# A nanobody against a methionine-rich surface of a sterol carrier protein

A surface that mixes oily and polar groups poses two problems at once. Its nonpolar side chains need a partner of matching shape, and any polar group that loses its water needs a hydrogen bond in return. The target here, an SCP-2 family sterol carrier protein from Halomonas, presents methionines, a phenylalanine and a valine among threonines and asparagines. All structures and outcomes below are computational predictions, and real molecules may behave differently.

Target sequence: MTPSTLDKLQTRFDAQAASGMDEVFQFHFSDANSHYLVVKDGSLAVEEGEHDAPSVTLKMSTDTLKGVMNGEINGMTAFMTGKLKATGNVMLATKLGSLFPVG

Starting nanobody: QVQLQESGGGLVQAGGSLRLSCAASGSSGRYLGTGWYRQAPGKQRELLASIDSGGPTDYADSVKDRFTISRDNAKNTVYLQINSLKPEDTAVYYCNSVYITKRGNPEKYWGQGTQVTVSS

The predicted pose of the binder on its target:
């Protein structure tokens, strides 16, 4: 099952903010199937499952993802409080707000 | 290994202000962000403010009109300006900074804490 928040990411995606990127964001949800995002040269692909070599892996609930995407939860605060865990190139997690602006 | 040193605490009258500092030393990876916390006697430690390496900040509702977090990148120091202090702000204040190692793993570092005591 694909979380509905991830299914809507294409409409929120800022292709200009993704210019020059070639990154894979792996999501492990506590309450849904894993998904990953392929962000490459201003394009976004959303796929269910596990990528073989993600740039960063993010663990959270789907409610936490929704809160971060809606601007209701600050991503650094979520990390500091343990609602979001990150491994790999964790600097990429700080870019999610610019890639998917509230708006 | 990163070491954090808080300073700037002390005794202050209600309505007063302090500026807390969290100075980082030691060779380590790339800085990711800092959170300021406090813990009063008998209470759980609570996150008050955060700042990430890119600049964005966030605040707990209880303090967002009175506290300001900032960073001096050149000095590797994060500040918490705490204004309009009330007796209920009495606590030990801690900073927690996150650095990523060369291998990409996040590491959290805590300071020893600085006491803030607000008298009525």

Residues are numbered sequentially along each chain, not by an antibody scheme. The target's site runs from Asn74 to Thr94, and every residue named outside that range belongs to the binder. Each trial mutates the parent sequence, meaning the best design so far, and is compared with it.

## The loops around Thr77 and Phe79

Trial 1 changes Asn105 to Gly in CDR3, where the asparagine makes no steady contact with the target. Predicted binding is essentially unchanged, and the parent sequence stays. The glycine finds no partner either, so the side chain appears to matter little in this setting.

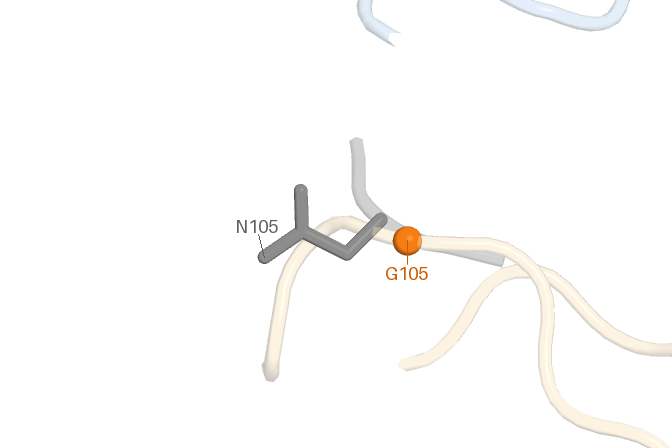
Asn105 to Gly, with no target residue near enough to draw; close-ups show the old side chain in gray, the new one in orange and target residues in blue. Throughout, dashed lines are the polar contacts of just the one model drawn; the discussion ignores those that don't recur across predictions.

In trial 2, Ser50 to Leu replaces a CDR2 residue that hydrogen bonds to the target's Thr77. The mutation is predicted to weaken binding and is dropped. No reliable pose emerges, but leucine cannot make that hydrogen bond, and its bulk may crowd the threonine.

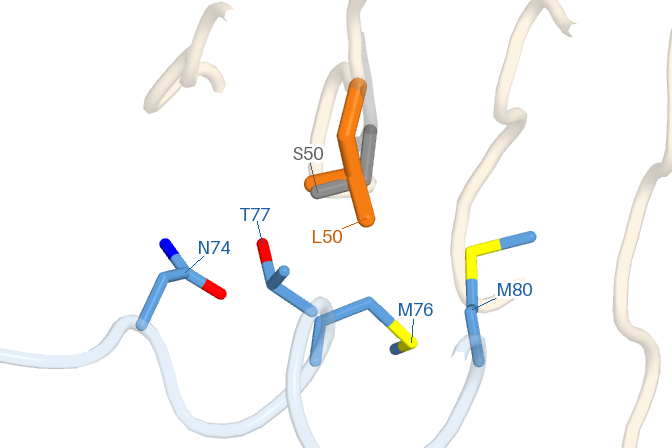
Ser50 to Leu beside the target's Asn74, Met76, Thr77 and Met80.

Trial 3 pairs Gly29 to Leu in CDR1 with Lys108 to His in CDR3. The glycine has no steady contact, while the lysine lies against the target's Phe79. Predicted affinity is far lower, and both are set aside. The variant cannot be placed with confidence. Losing glycine's flexibility might distort CDR1, though the two effects cannot be separated.

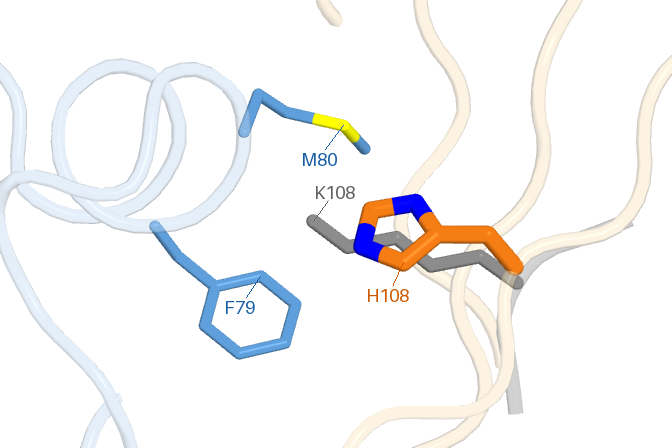
Lys108 to His near the target's Phe79 and Met80, with the variant laid onto the parent's pose.

Trial 4 combines Gly35 to Asp, Ser53 to Tyr and Pro106 to Ala. Gly35 in CDR1 grazes the target's Met80, Ser53 in CDR2 has no regular partner, and Pro106 in CDR3 rests on Phe79 and Val90. Predicted binding is sharply reduced, so the parent stands. With the pose uncertain, plausible causes include a charge beside the methionine and the loss of proline's rigid, nonpolar ring.

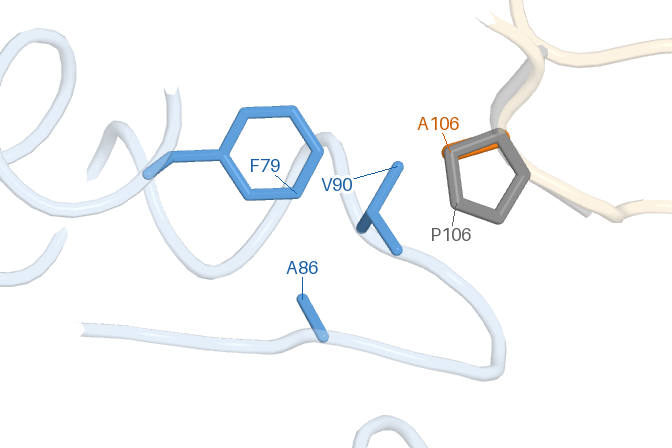
Pro106 to Ala by the target's Phe79, Ala86 and Val90, with the variant superimposed on the parent's pose.

## Contacts along Met76, Met80 and Met91

Trial 5 makes two CDR1 mutations, Tyr31 to Arg and Leu32 to Asn. The tyrosine has no lasting contact, whereas the leucine packs against the target's Met91. The pair is predicted to weaken binding greatly and is discarded. No dependable structure results, but an amide is probably a poor substitute for leucine against a methionine.

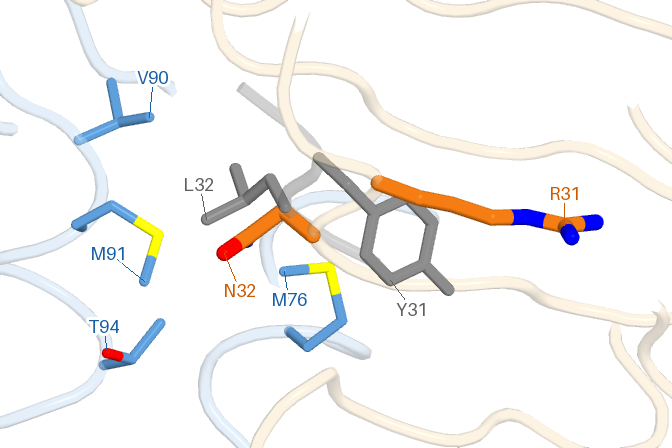
Leu32 to Asn and Tyr31 to Arg, with the target's Met76, Val90, Met91 and Thr94.

Trial 6 brings together Gly35 to His, Asn96 to Asp and Pro106 to Ala. Gly35 and CDR3's Asn96 both brush the target's Met80, and Pro106 covers Phe79 and Val90. Predicted affinity is much lower, the pose is unresolved, and nothing is kept. Like trial 4, this variant enlarges position 35, adds an acid near Met80 and removes the proline, so each remains a suspect.

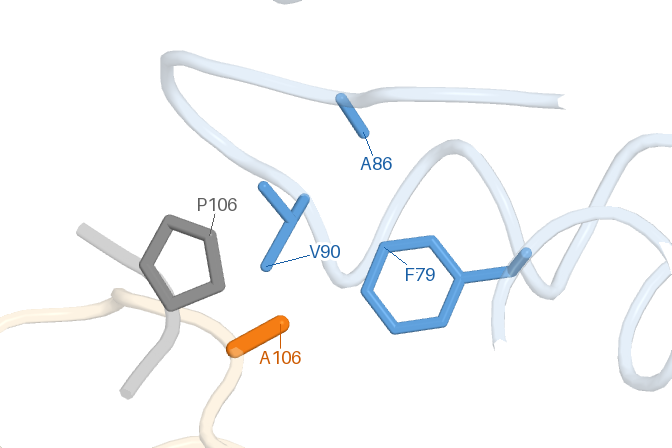
Pro106 to Ala with the target's Phe79, Ala86 and Val90.

Trial 7 changes Gly104 to Thr, at a CDR3 position in light contact with the target's Gly88 and Val90. Predicted binding is about the same, and the glycine stays. The threonine only skims Gly88, and the binder's Val98 loses its packing on Met80. The added side chain seems to be tolerated without finding useful work.

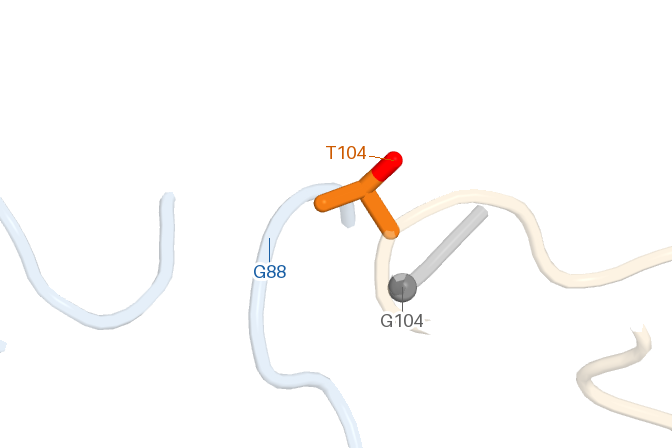
Gly104 to Thr next to the target's Gly88.

Trial 8 introduces Tyr31 to Trp, Leu32 to Val and Asp52 to Leu. Tyr31 has no steady partner, Leu32 meets the target's Met91, and Asp52 in CDR2 lies against Met76. For this combination predicted affinity is far lower, and it is abandoned without a trustworthy pose. Valine may be too short to reach Met91, although either companion could be responsible. Simply adding nonpolar residues does not appear to suffice.

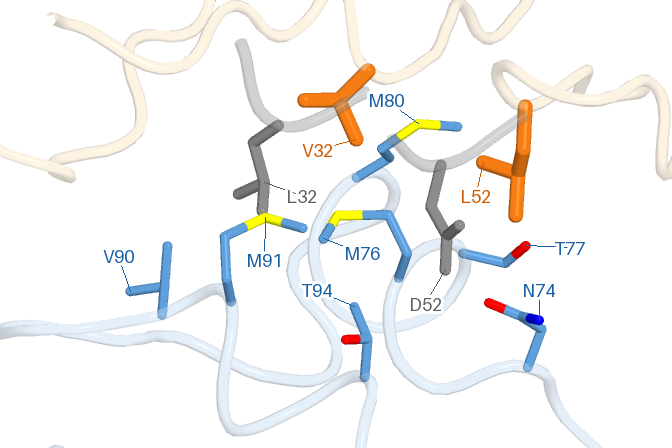
Leu32 to Val and Asp52 to Leu among target residues including Met76, Thr77, Val90 and Met91.

In trial 9, Ile51 to Val shortens a CDR2 side chain that only just reaches the target's Met76. Predicted binding is effectively unchanged, so isoleucine remains. Valine has no steady contact, while the binder's Leu32 picks up Met76. Position 51 probably contributes little directly.

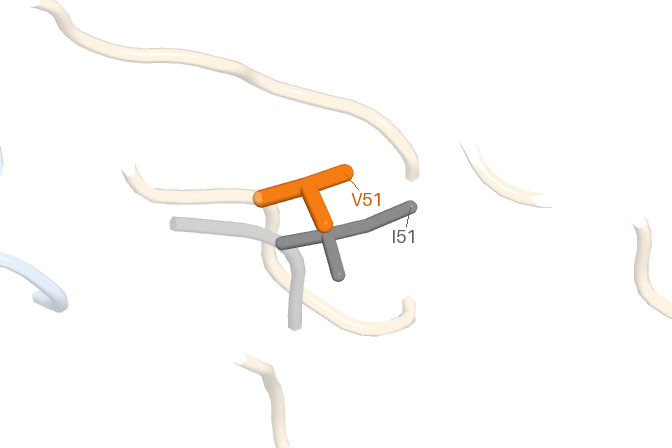
Ile51 to Val, with no target residue close enough to be drawn.

## The Val90 and Met91 patch and the adjoining loop

Trial 10 changes Arg30 to Phe and Leu32 to Phe, replacing two CDR1 residues that pack on the target's Met91. The pair is predicted to strengthen binding and becomes the parent sequence. Phe30 makes no steady contact, but Phe32 spans Met76, Phe79, Val90, Met91 and Thr94. The binder's framework residue Leu47 also gains Thr81.

The contacts point to Phe32 as the likelier cause, though it is never tested alone. A broad aromatic ring suits a pocket lined by flexible, polarizable methionines. That reading also fits the predicted losses in the variants carrying the smaller Asn or Val here.

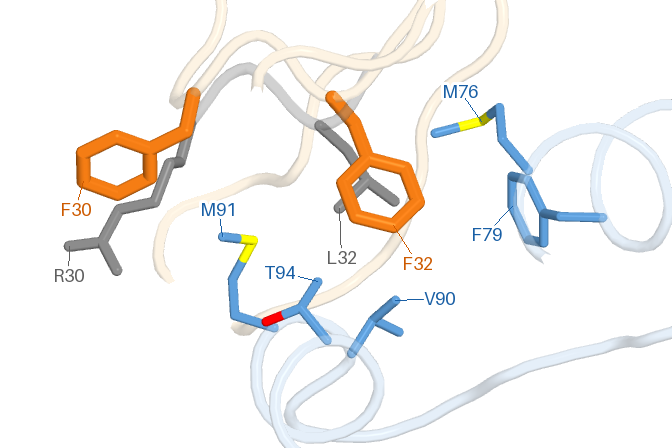
Leu32 to Phe and Arg30 to Phe, with the target's Met76, Phe79, Val90, Met91 and Thr94.

Trial 11 combines Phe30 to Thr with two CDR3 mutations, Ile100 to His and Lys108 to His. Phe30 lacks a steady partner, Ile100 sits on the target's Val90 and Met91, and Lys108 lies on Phe79. Predicted affinity is higher, and all three are carried forward.

Thr30 now touches Met91, and His108 retains Phe79. His100 keeps isoleucine's partners, adds Asn89 and hydrogen bonds to the backbone of Gly88. The binder's Gly104 shifts its backbone hydrogen bond from Val90 to Gly88, and Leu47 gains Met80. Histidine plausibly suits this border between nonpolar patch and exposed backbone, because it can both pack and hydrogen bond, but no single mutation can be credited. The presence of His108 here casts more suspicion on Leu29 in trial 3.

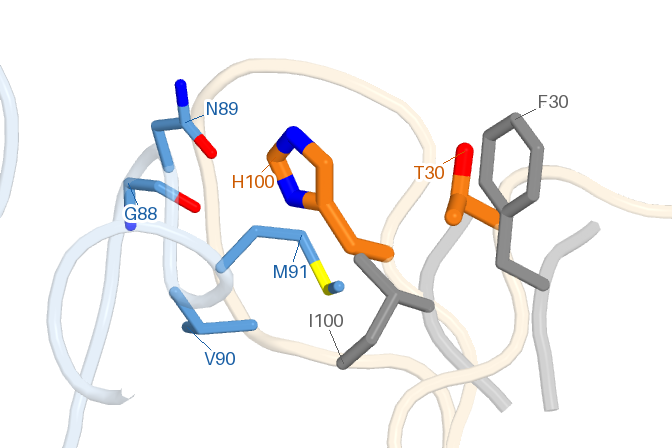
Ile100 to His and Phe30 to Thr, with the target's Gly88, Asn89, Val90 and Met91.

Trial 12 joins Tyr31 to Phe with Asn105 to Gly. In the current parent, the tyrosine grazes the target's Met91 and the asparagine grazes Thr87. Predicted binding is improved, and both mutations are adopted. Phe31 still only brushes Met91, and Gly105 lightly touches Gly88, so the contacts do not explain the gain. Gly105 alone makes no difference in trial 1, which suggests either a role for Phe31 or a benefit from glycine's flexibility in the altered CDR3.

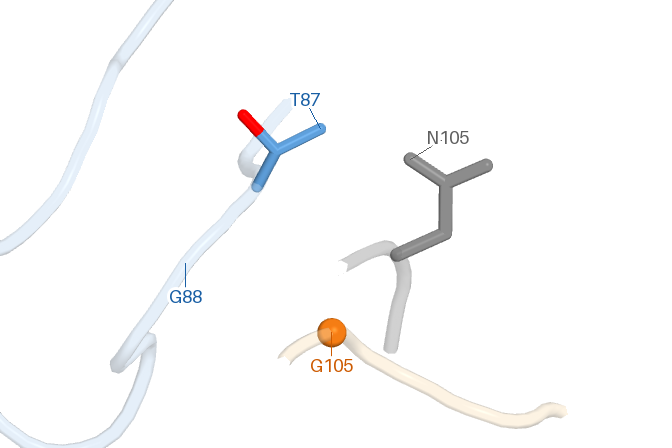
Asn105 to Gly near the target's Thr87 and Gly88.

## CDR2 and the Phe79–Met80 surface

Trial 13 changes Ser53 to Arg, where the serine now has marginal contact with the target's Met91 and Thr94. Predicted affinity is lower, and serine is retained. Arginine does pack on Met91, but holding a long, charged side chain against a nonpolar surface may cost more than the contact returns. Trial 4, with tyrosine here, is also consistent with a preference for a small residue.

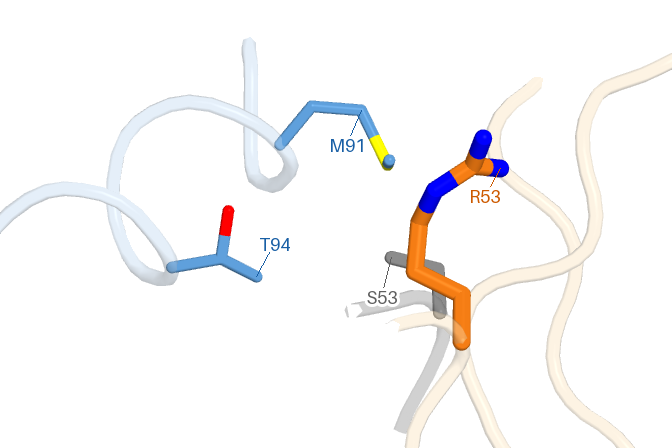
Ser53 to Arg beside the target's Met91 and Thr94.

Trial 14, Ile51 to Leu, returns to the residue at the fringe of the target's Met76. Predicted binding is much as before, and the parent is kept. Leucine touches Met76 just as lightly, while the binder's Ser50 gains packing on it. Isoleucine, valine and leucine seem interchangeable here.

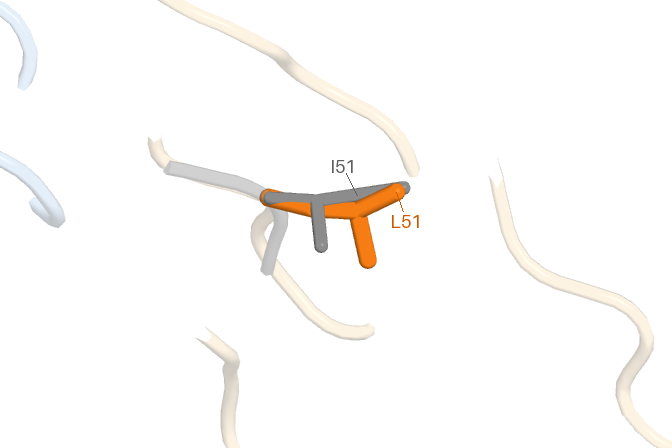
Ile51 to Leu, with no target residue within drawing range.

In trial 15, Pro56 to Lys alters a CDR2 residue that skims the target's Asn74. This mutation is predicted to strengthen binding and enters the parent sequence. Lysine's contact with Asn74 is equally faint, leaving the gain unexplained by the contacts. A freer loop backbone or a more solvent-friendly side chain may help.

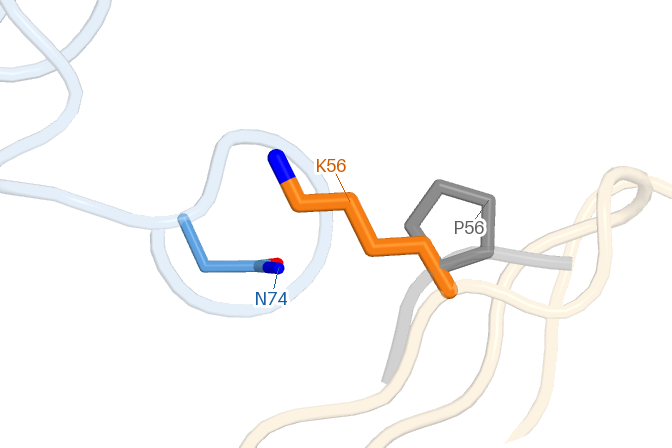
Pro56 to Lys near the target's Asn74.

Trial 16 changes Val98 to Phe in CDR3, where valine packs on the target's Phe79 and Met80. Predicted binding is reduced, and valine stays. The ring reaches the same two residues, but the binder's Tyr37 loses its hydrogen bond to the Met80 backbone, and Leu47 loses Thr77 and Thr81. The extra bulk probably pries the framework away from the target's helix.

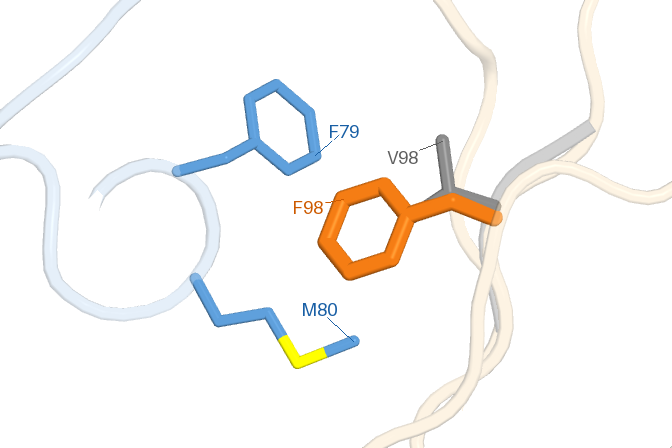
Val98 to Phe against the target's Phe79 and Met80.

## The whole interface

The best design is the parent established in trial 15. It differs from the start by Arg30 to Thr, Tyr31 to Phe, Leu32 to Phe, Pro56 to Lys, Ile100 to His, Asn105 to Gly and Lys108 to His. Its predicted affinity is far higher, and its interface is modelled with confidence.

Final nanobody: QVQLQESGGGLVQAGGSLRLSCAASGSSGTFFGTGWYRQAPGKQRELLASIDSGGKTDYADSVKDRFTISRDNAKNTVYLQINSLKPEDTAVYYCNSVYHTKRGGPEHYWGQGTQVTVSS

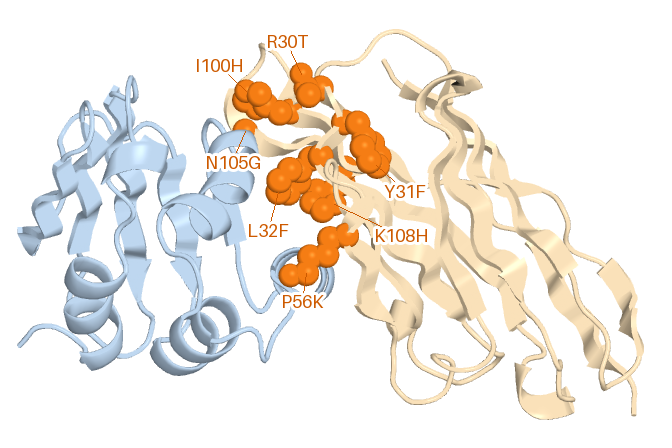
The final complex, with the target in pale blue, the binder in pale orange and side chains that differ from the start as orange spheres.

The predictions favor a binder with an aromatic ring at position 32, set among the target's Met76, Phe79, Val90, Met91 and Thr94, and with Thr30 alongside on Met91. Around Phe79 they favor compact nonpolar residues, Val98 and Pro106, with His108 adding cover. At the target's Gly88–Asn89 loop, the favored design uses His100 to pack and Gly105 to hydrogen bond backbone to backbone with Gly88.

On the other side, the predictions favor keeping the binder's polar anchors: Ser50 and Asp58 hydrogen bond to Thr77, and Tyr37 to the Met80 backbone. Leu47 packs on Thr77, Met80 and Thr81, Asp52 lies against Met76, and lysine is preferred to proline at peripheral position 56.

The clearest things to avoid, according to the predictions, are leucine in place of the hydroxyl at 50, arginine at 53 and phenylalanine at 98. Combined mutations also argue, less directly, against shrinking residue 32, enlarging Gly29 or Gly35, and removing Pro106. Nonpolar bulk appears to help only where the target has room for it and the neighboring hydrogen bonds survive.